Biochemist: The target is a glyoxalase-like domain-containing protein from Pseudomonadota, possibly just one domain of it: MSTQPKAGAVLFAKDVARLAAFYAQVLAVAPKHAHAEKVVIEAEDFLLVIHAIPPAAAATLEISAPPVLRENVPVKLFLPVRSLAQARLSTQQLGGGMKPADAEWSGPDFRACDGFDPEGNVVQFREVAREPALAS

The starting binder is a nanobody, numbered sequentially along its chain: QVQLQESGGGLVQPGGSLRLSCAASGSTSLIISMGWYRQAPGKQRELVAAIFSSGDTNYADSVKGRFTISRDNAKNTVYLQMNSLKPEDTAVYYCTAILLGVSGPYWGQGTQVTVSS

Backbone model:
């Protein structure tokens, strides 16, 4: 059993239910605690909290479809996905998106591609780079 | 897990209409979005329309104003009303479902729509 708290992040959302559904699907994890103002998504090695922004701020915030990307922020999350190809389909259906497949790139142990959630938060999706199966 | 069964495809003349249906069965309480993709021969699958559990909808630009997605929650069924059909709408149409906390969409078997004179 783990003896320490997981690393995590809080994402502030205008529509908590919409963003929570997006990230729960992306991380393939059912939400652990779901309230009107807060949803907790606990992955194996990461804890993500989707939290409502204050009502006064929410009232003045307009989010388009597709959203305007929030590119000038000093933090970008990178999140594991089982497949970049599947995530591309799922994120598009859920109101987010990903850069085209030719924008994918490789790190040491993963393939990556940037995408965005339905409120325009830019995230990086990472798929574990798999070694080819040994042929017998 | 869920099973999806499409129906309502067929042959129609340009300018005509069709209504596709997709019935979901199995673990339907986890569904957070249902939608339609299409794939023409030699092309990649593309999103046509999606509906969220909230009732919000999303459409591809190429079908806005012509196609309408709707849902009957009691029957766990989503519909795609396709009006003013054009030859470029010819494709296999696939129903999809996205489940809360489950990776990847579930897919139906597909139904053929052919728009030809």
């Amino acid at each position: 059993m783990s003896t320490q708290p997981k690393a995590g992040a809080v994402l502030f959302a205008k529509d908590v239910a919409r963003l929570a559904a997006f990230y729960a699907q992306v991380l393939a994890v059912a939400p652990k605690h779901a309230h009107a103002e807060k949803v907790v998504i606990e992955a194996e090695d990461f804890l993500l909290v989707i939290h409502a922004i204050p009502p006064a701020a929410a009232a003045t915030l307009e989010i388009s479809a597709p959203p305007v990307l929030r590119e000038n922020v000093p933090v970008k999350l990178f999140l594991p996905v089982r497949s970049l190809a599947q995530a591309r389909l799922s994120t598009q259906q859920l109101g987010g998106g990903m850069k085209p497949a030719d924008a994918e790139w490789s790190g040491p142990d993963f393939r990556a591609c940037d995408g965005f959630d339905p409120e325009g938060n830019v995230v990086q999706f990472r798929e574990v780079a798999r070694e080819p199966a040994l042929a017998s | 897990q869920v099973q999806l069964q499409e129906s309502g495809g067929g042959l129609v003349q340009p300018g005509g209409s069709l209504r596709l249906s997709c019935a979901a069965s199995g673990s339907t309480s986890l569904i957070i979005s249902m939608g339609w993709y299409r794939q023409a021969p030699g092309k990649q699958r593309e999103l046509v329309a999606a509906i969220f559990s909230s009732g919000d909808t999303n459409y591809a630009d190429s079908v806005k104003g012509r196609f309408t997605i709707s849902r009957d929650n009691a029957k766990n069924t989503v519909y795609l009303q396709m009006n003013s059909l054009k030859p470029e709408d010819t494709a296999v149409y696939y129903c999809t479902a996205i489940l809360l906390g489950v990776s990847g969409p579930y897919w139906g078997q597909g139904t053929q729509v052919t728009v030809s004179s």

Where does it sit?

Structural biologist: Against two helical stretches of the target, around Arg18 to Gln25 and Gln86 to Leu94, and nearby loops. Every structure and binding verdict here is computed, not measured.

Biochemist: The first variant changes binder Ser33 to Gln and Met34 to Tyr, in CDR1. Ser33 hydrogen-bonds to target Gln93, which Met34 only grazes. Can you tell me whether this damages the interface?

Structural biologist: Yes, predicted binding suffers badly, and no reliable pose emerges. Larger side chains may crowd Gln93, though either edit could be responsible. The start remains the running best.

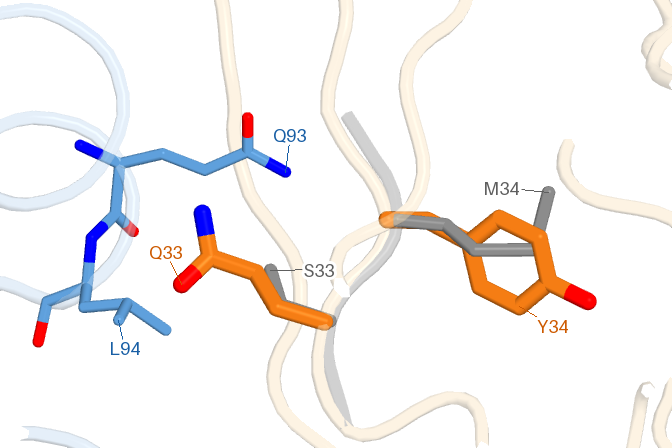
Ser33 to Gln and Met34 to Tyr near target Gln93 and Leu94, with old side chains gray, new ones orange and target residues blue. Here and below, any dashes link polar atoms that lie close in one sampled model; the discussion ignores those that don't recur across predictions.

Biochemist: Gly35, in CDR1, also just brushes target Gln93. Any binding benefit from Gly35 to Lys?

Structural biologist: None. It's a major predicted liability, leaving the binder's placement uncertain. A long, charged side chain probably finds no room where glycine had none to fit.

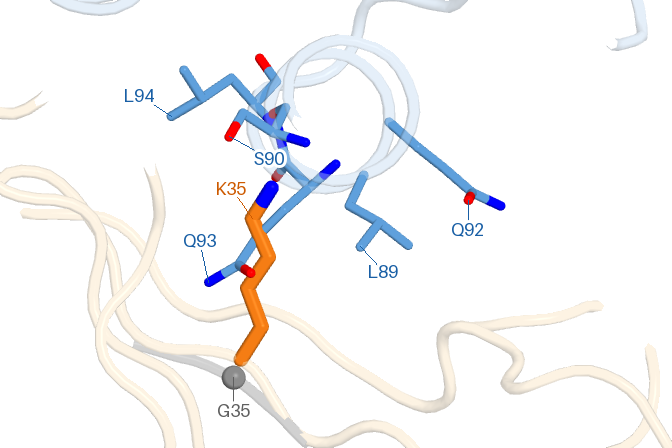
Gly35 to Lys, with target Leu89, Gln93 and Leu94.

Biochemist: In CDR3, Leu100 rests on target Pro31, Ser103 meets Arg82, and Gly104 skims Gln25, Gln86 and Ser90. Briefly, how do Leu100 to Pro, Ser103 to Arg and Gly104 to Gln change binding?

Structural biologist: They sharply erode predicted binding, with no dependable complex. Proline could distort the loop, or arginine could repel target Arg82; the effects can't be separated.

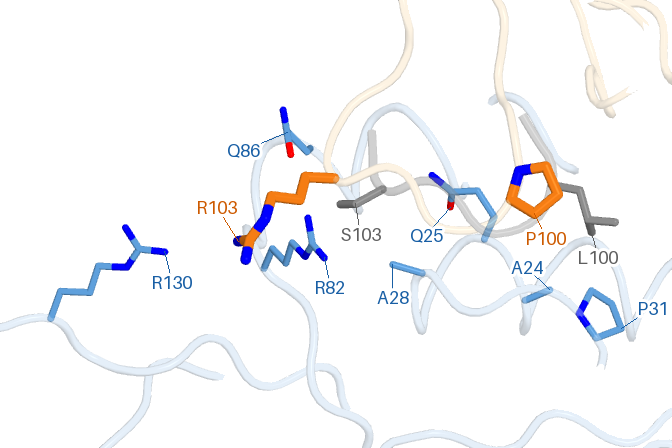
Leu100 to Pro and Ser103 to Arg, with target Pro31 and Arg82.

Biochemist: Gly101 in CDR3 lies loosely against target Ala24, Gln25 and Ala28 to Ala30. Does Gly101 to Asn, together with Ser33 to Lys, damage the interface?

Structural biologist: Yes, binding likely suffers greatly, and the binder has no clear position. Lysine may disrupt the bond to target Gln93, and asparagine may suit that largely nonpolar patch poorly.

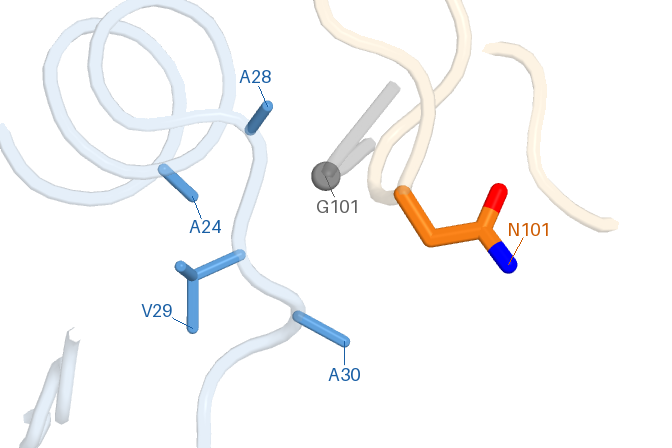
Gly101 to Asn, with target Ala24, Ala28, Val29 and Ala30.

Biochemist: Ile98, in CDR3, nestles among target Gln25, Ser90, Gln93 and Leu94. Any benefit from Ile98 to Glu?

Structural biologist: None. The predicted loss is large and the pose unresolved. I infer that burying a carboxylate beside Leu94, with no positive partner, costs too much.

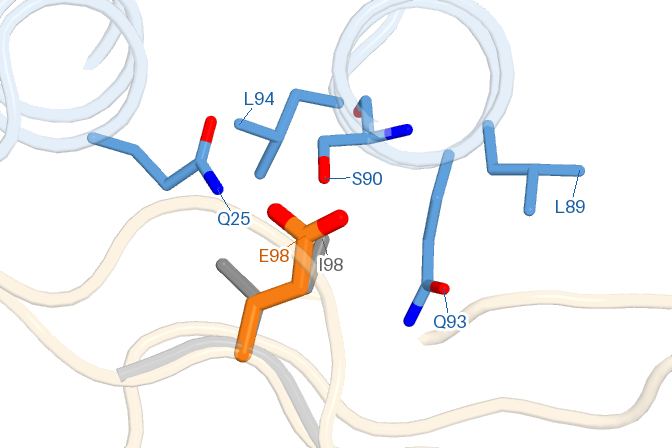
Ile98 to Glu, with target Gln25, Ser90, Gln93 and Leu94.

Biochemist: Ile32 in CDR1 contacts target Ala21 and Leu94, while Pro105 in CDR3 grazes Gln86, Leu89 and Ser90. What do Ile32 to Leu, Ser33 to Ala and Pro105 to Leu do to binding?

Structural biologist: They weaken it severely in the prediction, which settles on no trustworthy arrangement. Alanine lacks the hydroxyl for bonding to target Gln93, but either leucine could also be at fault.

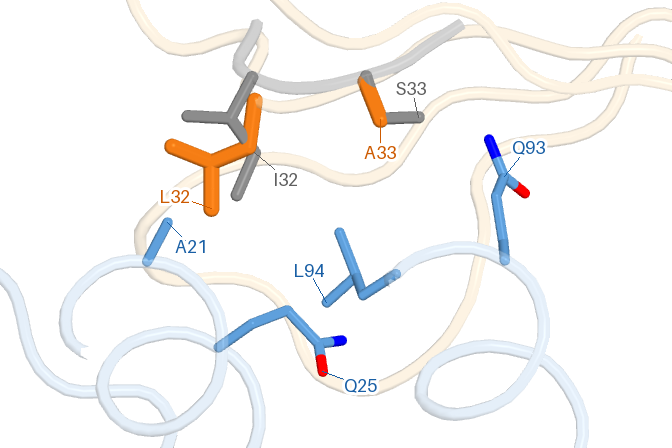
Ile32 to Leu and Ser33 to Ala, with target Ala21, Gln93 and Leu94.

Biochemist: Phe52, in CDR2, lies against target Arg18, Gln93 and Leu94. Would Phe52 to Leu, with Met34 to Trp and Gly104 to Asn at those two marginal contacts, harm the interface?

Structural biologist: Yes, binding likely falls steeply, and the pose is unreliable. Losing the aromatic face at 52 is one plausible cause, and forcing tryptophan into position 34 is another.

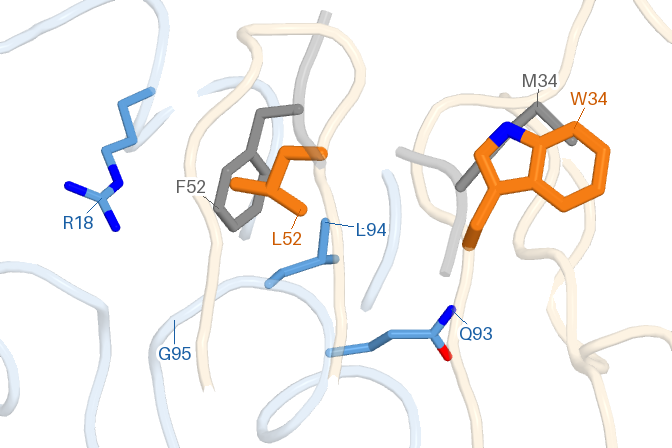
Phe52 to Leu and Met34 to Trp, with target Arg18, Gln93 and Leu94.

Biochemist: Ala50, in CDR2, hardly reaches target Gln93. Anything gained from Ala50 to Leu plus Gly101 to Tyr, by the target's Ala28 loop?

Structural biologist: Nothing. They're a serious predicted liability, with no convincing docking. Both add considerable bulk, and either may overfill its space. The start is still the running best.

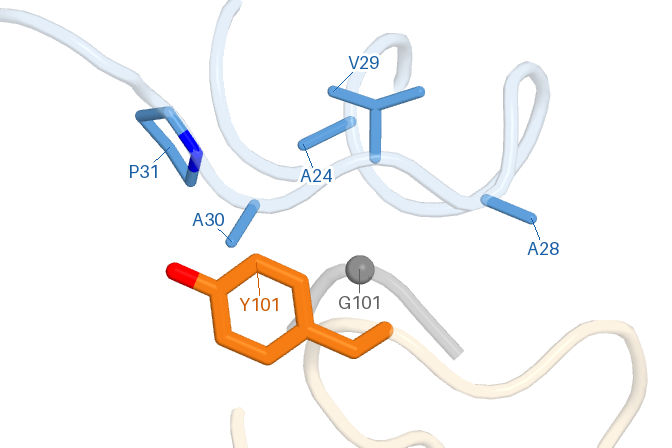
Gly101 to Tyr, with target Ala24, Ala28, Val29, Ala30 and Pro31.

Biochemist: How do Gly101 to Val, beside that same loop, and Ser103 to Pro, against target Arg82, change binding?

Structural biologist: They boost predicted binding, and this becomes the running best. Val101 packs against target Ala24, Ala28, Val29 and Ala30, while Pro103 keeps the Arg82 contact. A compact hydrophobic group probably suits the patch, and proline may stiffen CDR3. The credit belongs to the pair.

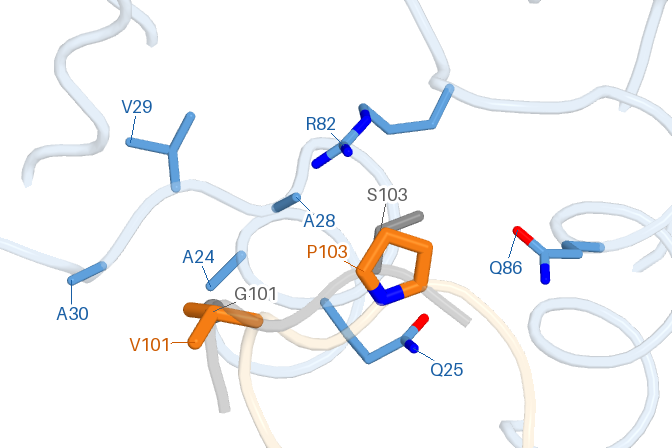
Gly101 to Val and Ser103 to Pro, with target Ala24, Ala28, Val29, Ala30 and Arg82.

Biochemist: Thr96, in CDR3, hydrogen-bonds to target Gln93. Can you tell me whether Thr96 to Asn hurts the interface?

Structural biologist: Yes, predicted binding drops far below the running best. Yet Asn96 still bonds to Gln93. Binder Tyr37 switches its hydrogen bond from the target's Leu89 backbone to Gln93, and Val101 gains target Pro31. Binder Ile32 and Ile98 lose their packing with target Gln25 and Ser90, respectively. These shifts don't clearly explain so large a loss.

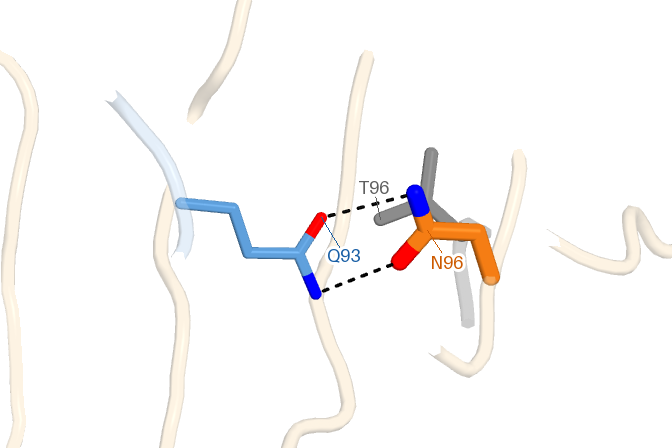
Thr96 to Asn, with target Gln93.

Biochemist: Asn58, in CDR2, lightly touches target Gln92 and Gly95. Any benefit from Asn58 to Leu?

Structural biologist: None. Predicted binding is much worse, and the binder can't be placed with confidence. This edge offers polar groups, which an amide can presumably satisfy and leucine cannot.

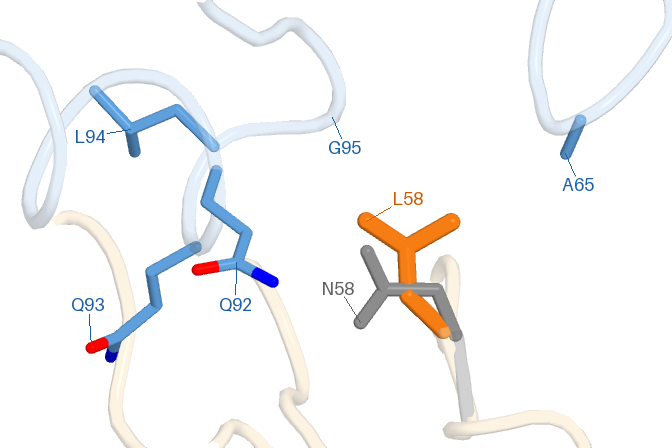
Asn58 to Leu, with target Gln92, Gln93 and Gly95.

Biochemist: Back among target Gln25, Ser90, Gln93 and Leu94, how does Ile98 to Leu change binding?

Structural biologist: It strengthens predicted binding and joins the running best. Leu98 touches the same residues, so the contacts alone don't explain the gain. Leucine stays hydrophobic, unlike glutamate, and its different branching may fit more comfortably.

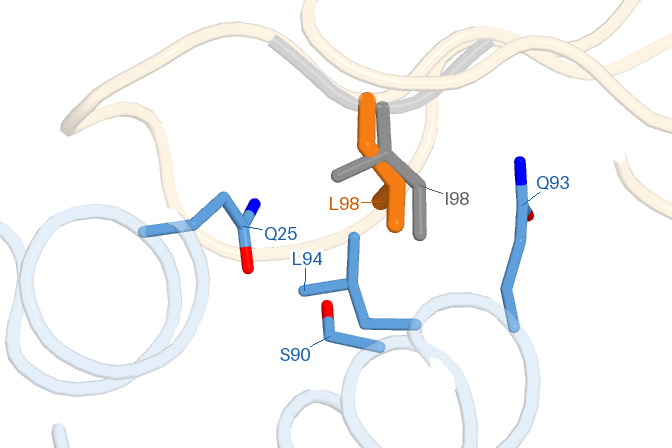
Ile98 to Leu, with target Gln25, Ser90, Gln93 and Leu94.

Biochemist: Binder Ile32 now meets target Ala21, Gln25 and Leu94, and Phe52 meets Arg18 and Leu94. Do Ile32 to Leu and Phe52 to Tyr damage the interface?

Structural biologist: Yes, binding likely suffers heavily, with no firm pose. Both variants carrying Leu32 fare badly, but neither isolates it, and tyrosine's hydroxyl might also be awkward to accommodate.

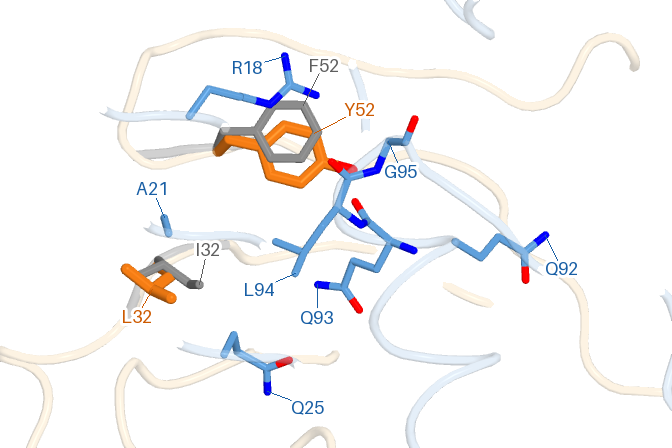
Phe52 to Tyr and Ile32 to Leu, with target Arg18, Ala21, Gln25 and Leu94.

Biochemist: Any benefit from Phe52 to Trp, Thr96 to Ala and Gly104 to Thr? That alters the ring by target Arg18 and Leu94, a partner of Gln93, and the glycine skimming Gln25, Gln86 and Ser90.

Structural biologist: Yes, a predicted benefit, and all three enter the running best. Trp52 adds packing with target Ala21 and Phe22 and a hydrogen bond to the Leu94 backbone. Ala96 bonds to Gln93 through its own backbone, while Thr104 only brushes Gln86. Binder Leu100 gains target Ala21, and Tyr37 makes the same switch seen with Asn96, so that switch can't decide the outcome alone. The indole's broad face and NH are a plausible explanation, but no edit is isolated.

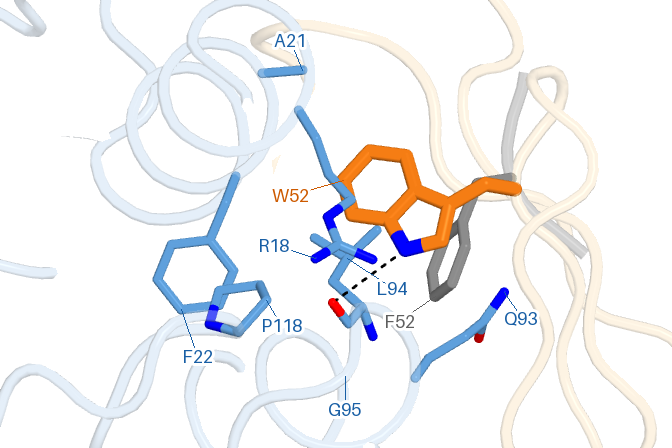
Phe52 to Trp, with target Arg18, Ala21, Phe22 and Leu94.

Biochemist: Ser33 still bonds to target Gln93, and Leu98 sits among Gln25, Ser90, Gln93 and Leu94. How do Ser33 to Tyr and Leu98 to Gln change binding?

Structural biologist: They greatly erode predicted binding, leaving no credible pose, so neither is kept. Tyrosine may be too large at 33, and glutamine puts a polar group where hydrophobic ones do better.

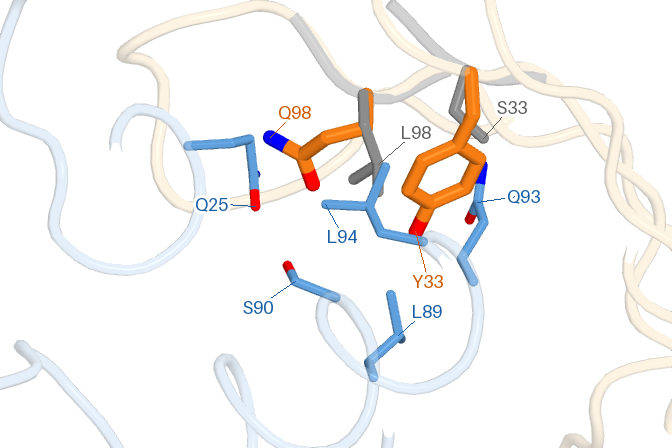
Leu98 to Gln and Ser33 to Tyr, with target Gln25, Ser90, Gln93 and Leu94.

Biochemist: Which design is best overall?

Structural biologist: The one carrying Trp52, Ala96, Leu98, Val101, Pro103 and Thr104. It has a confidently modelled interface and far better predicted binding than the start: QVQLQESGGGLVQPGGSLRLSCAASGSTSLIISMGWYRQAPGKQRELVAAIWSSGDTNYADSVKGRFTISRDNAKNTVYLQMNSLKPEDTAVYYCAALLLVVPTPYWGQGTQVTVSS

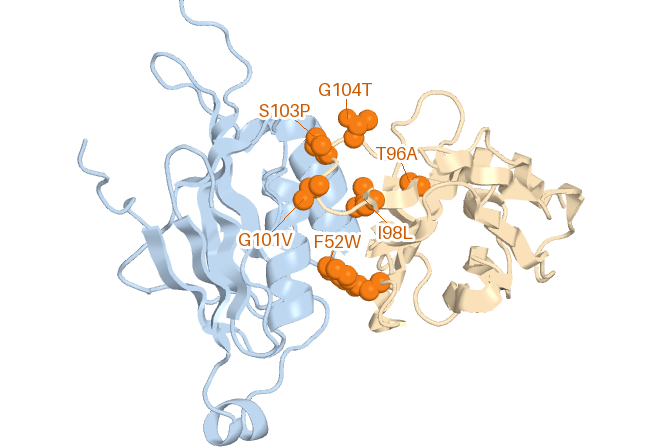
The whole final complex, target pale blue and binder pale orange, with side chains that differ from the start as orange spheres.

Biochemist: So what does this target want from a binder?

Structural biologist: The predictions favor surrounding target Gln93 with hydrogen-bond partners: binder Ser33, Tyr37 and the backbone of Ala96. Every variant replacing Ser33 does badly, though always with other edits. Beside target Leu94, they favor hydrophobic packing from Ile32, Trp52 and especially leucine at 98.

Around that center, the favored design lays Leu100, a compact Val101 and Pro103 against the target's Ala28 to Pro31 loop, with the binder's Val102 backbone bonding to target Gln25. Binder Asn58 bonds to the target's Gln92 backbone, Asp56 forms a salt bridge with target Arg18 despite nearby Asp15, and framework Tyr37 and Trp107 cover target Leu89.

The clearest things to avoid, each predicted to be costly alone, are lysine at binder position 35, leucine at 58, asparagine at 96 and glutamate at 98. Added bulk at 33, 34 and 50 is also suspect, so a light contact near target Gln93 shouldn't be read as spare room.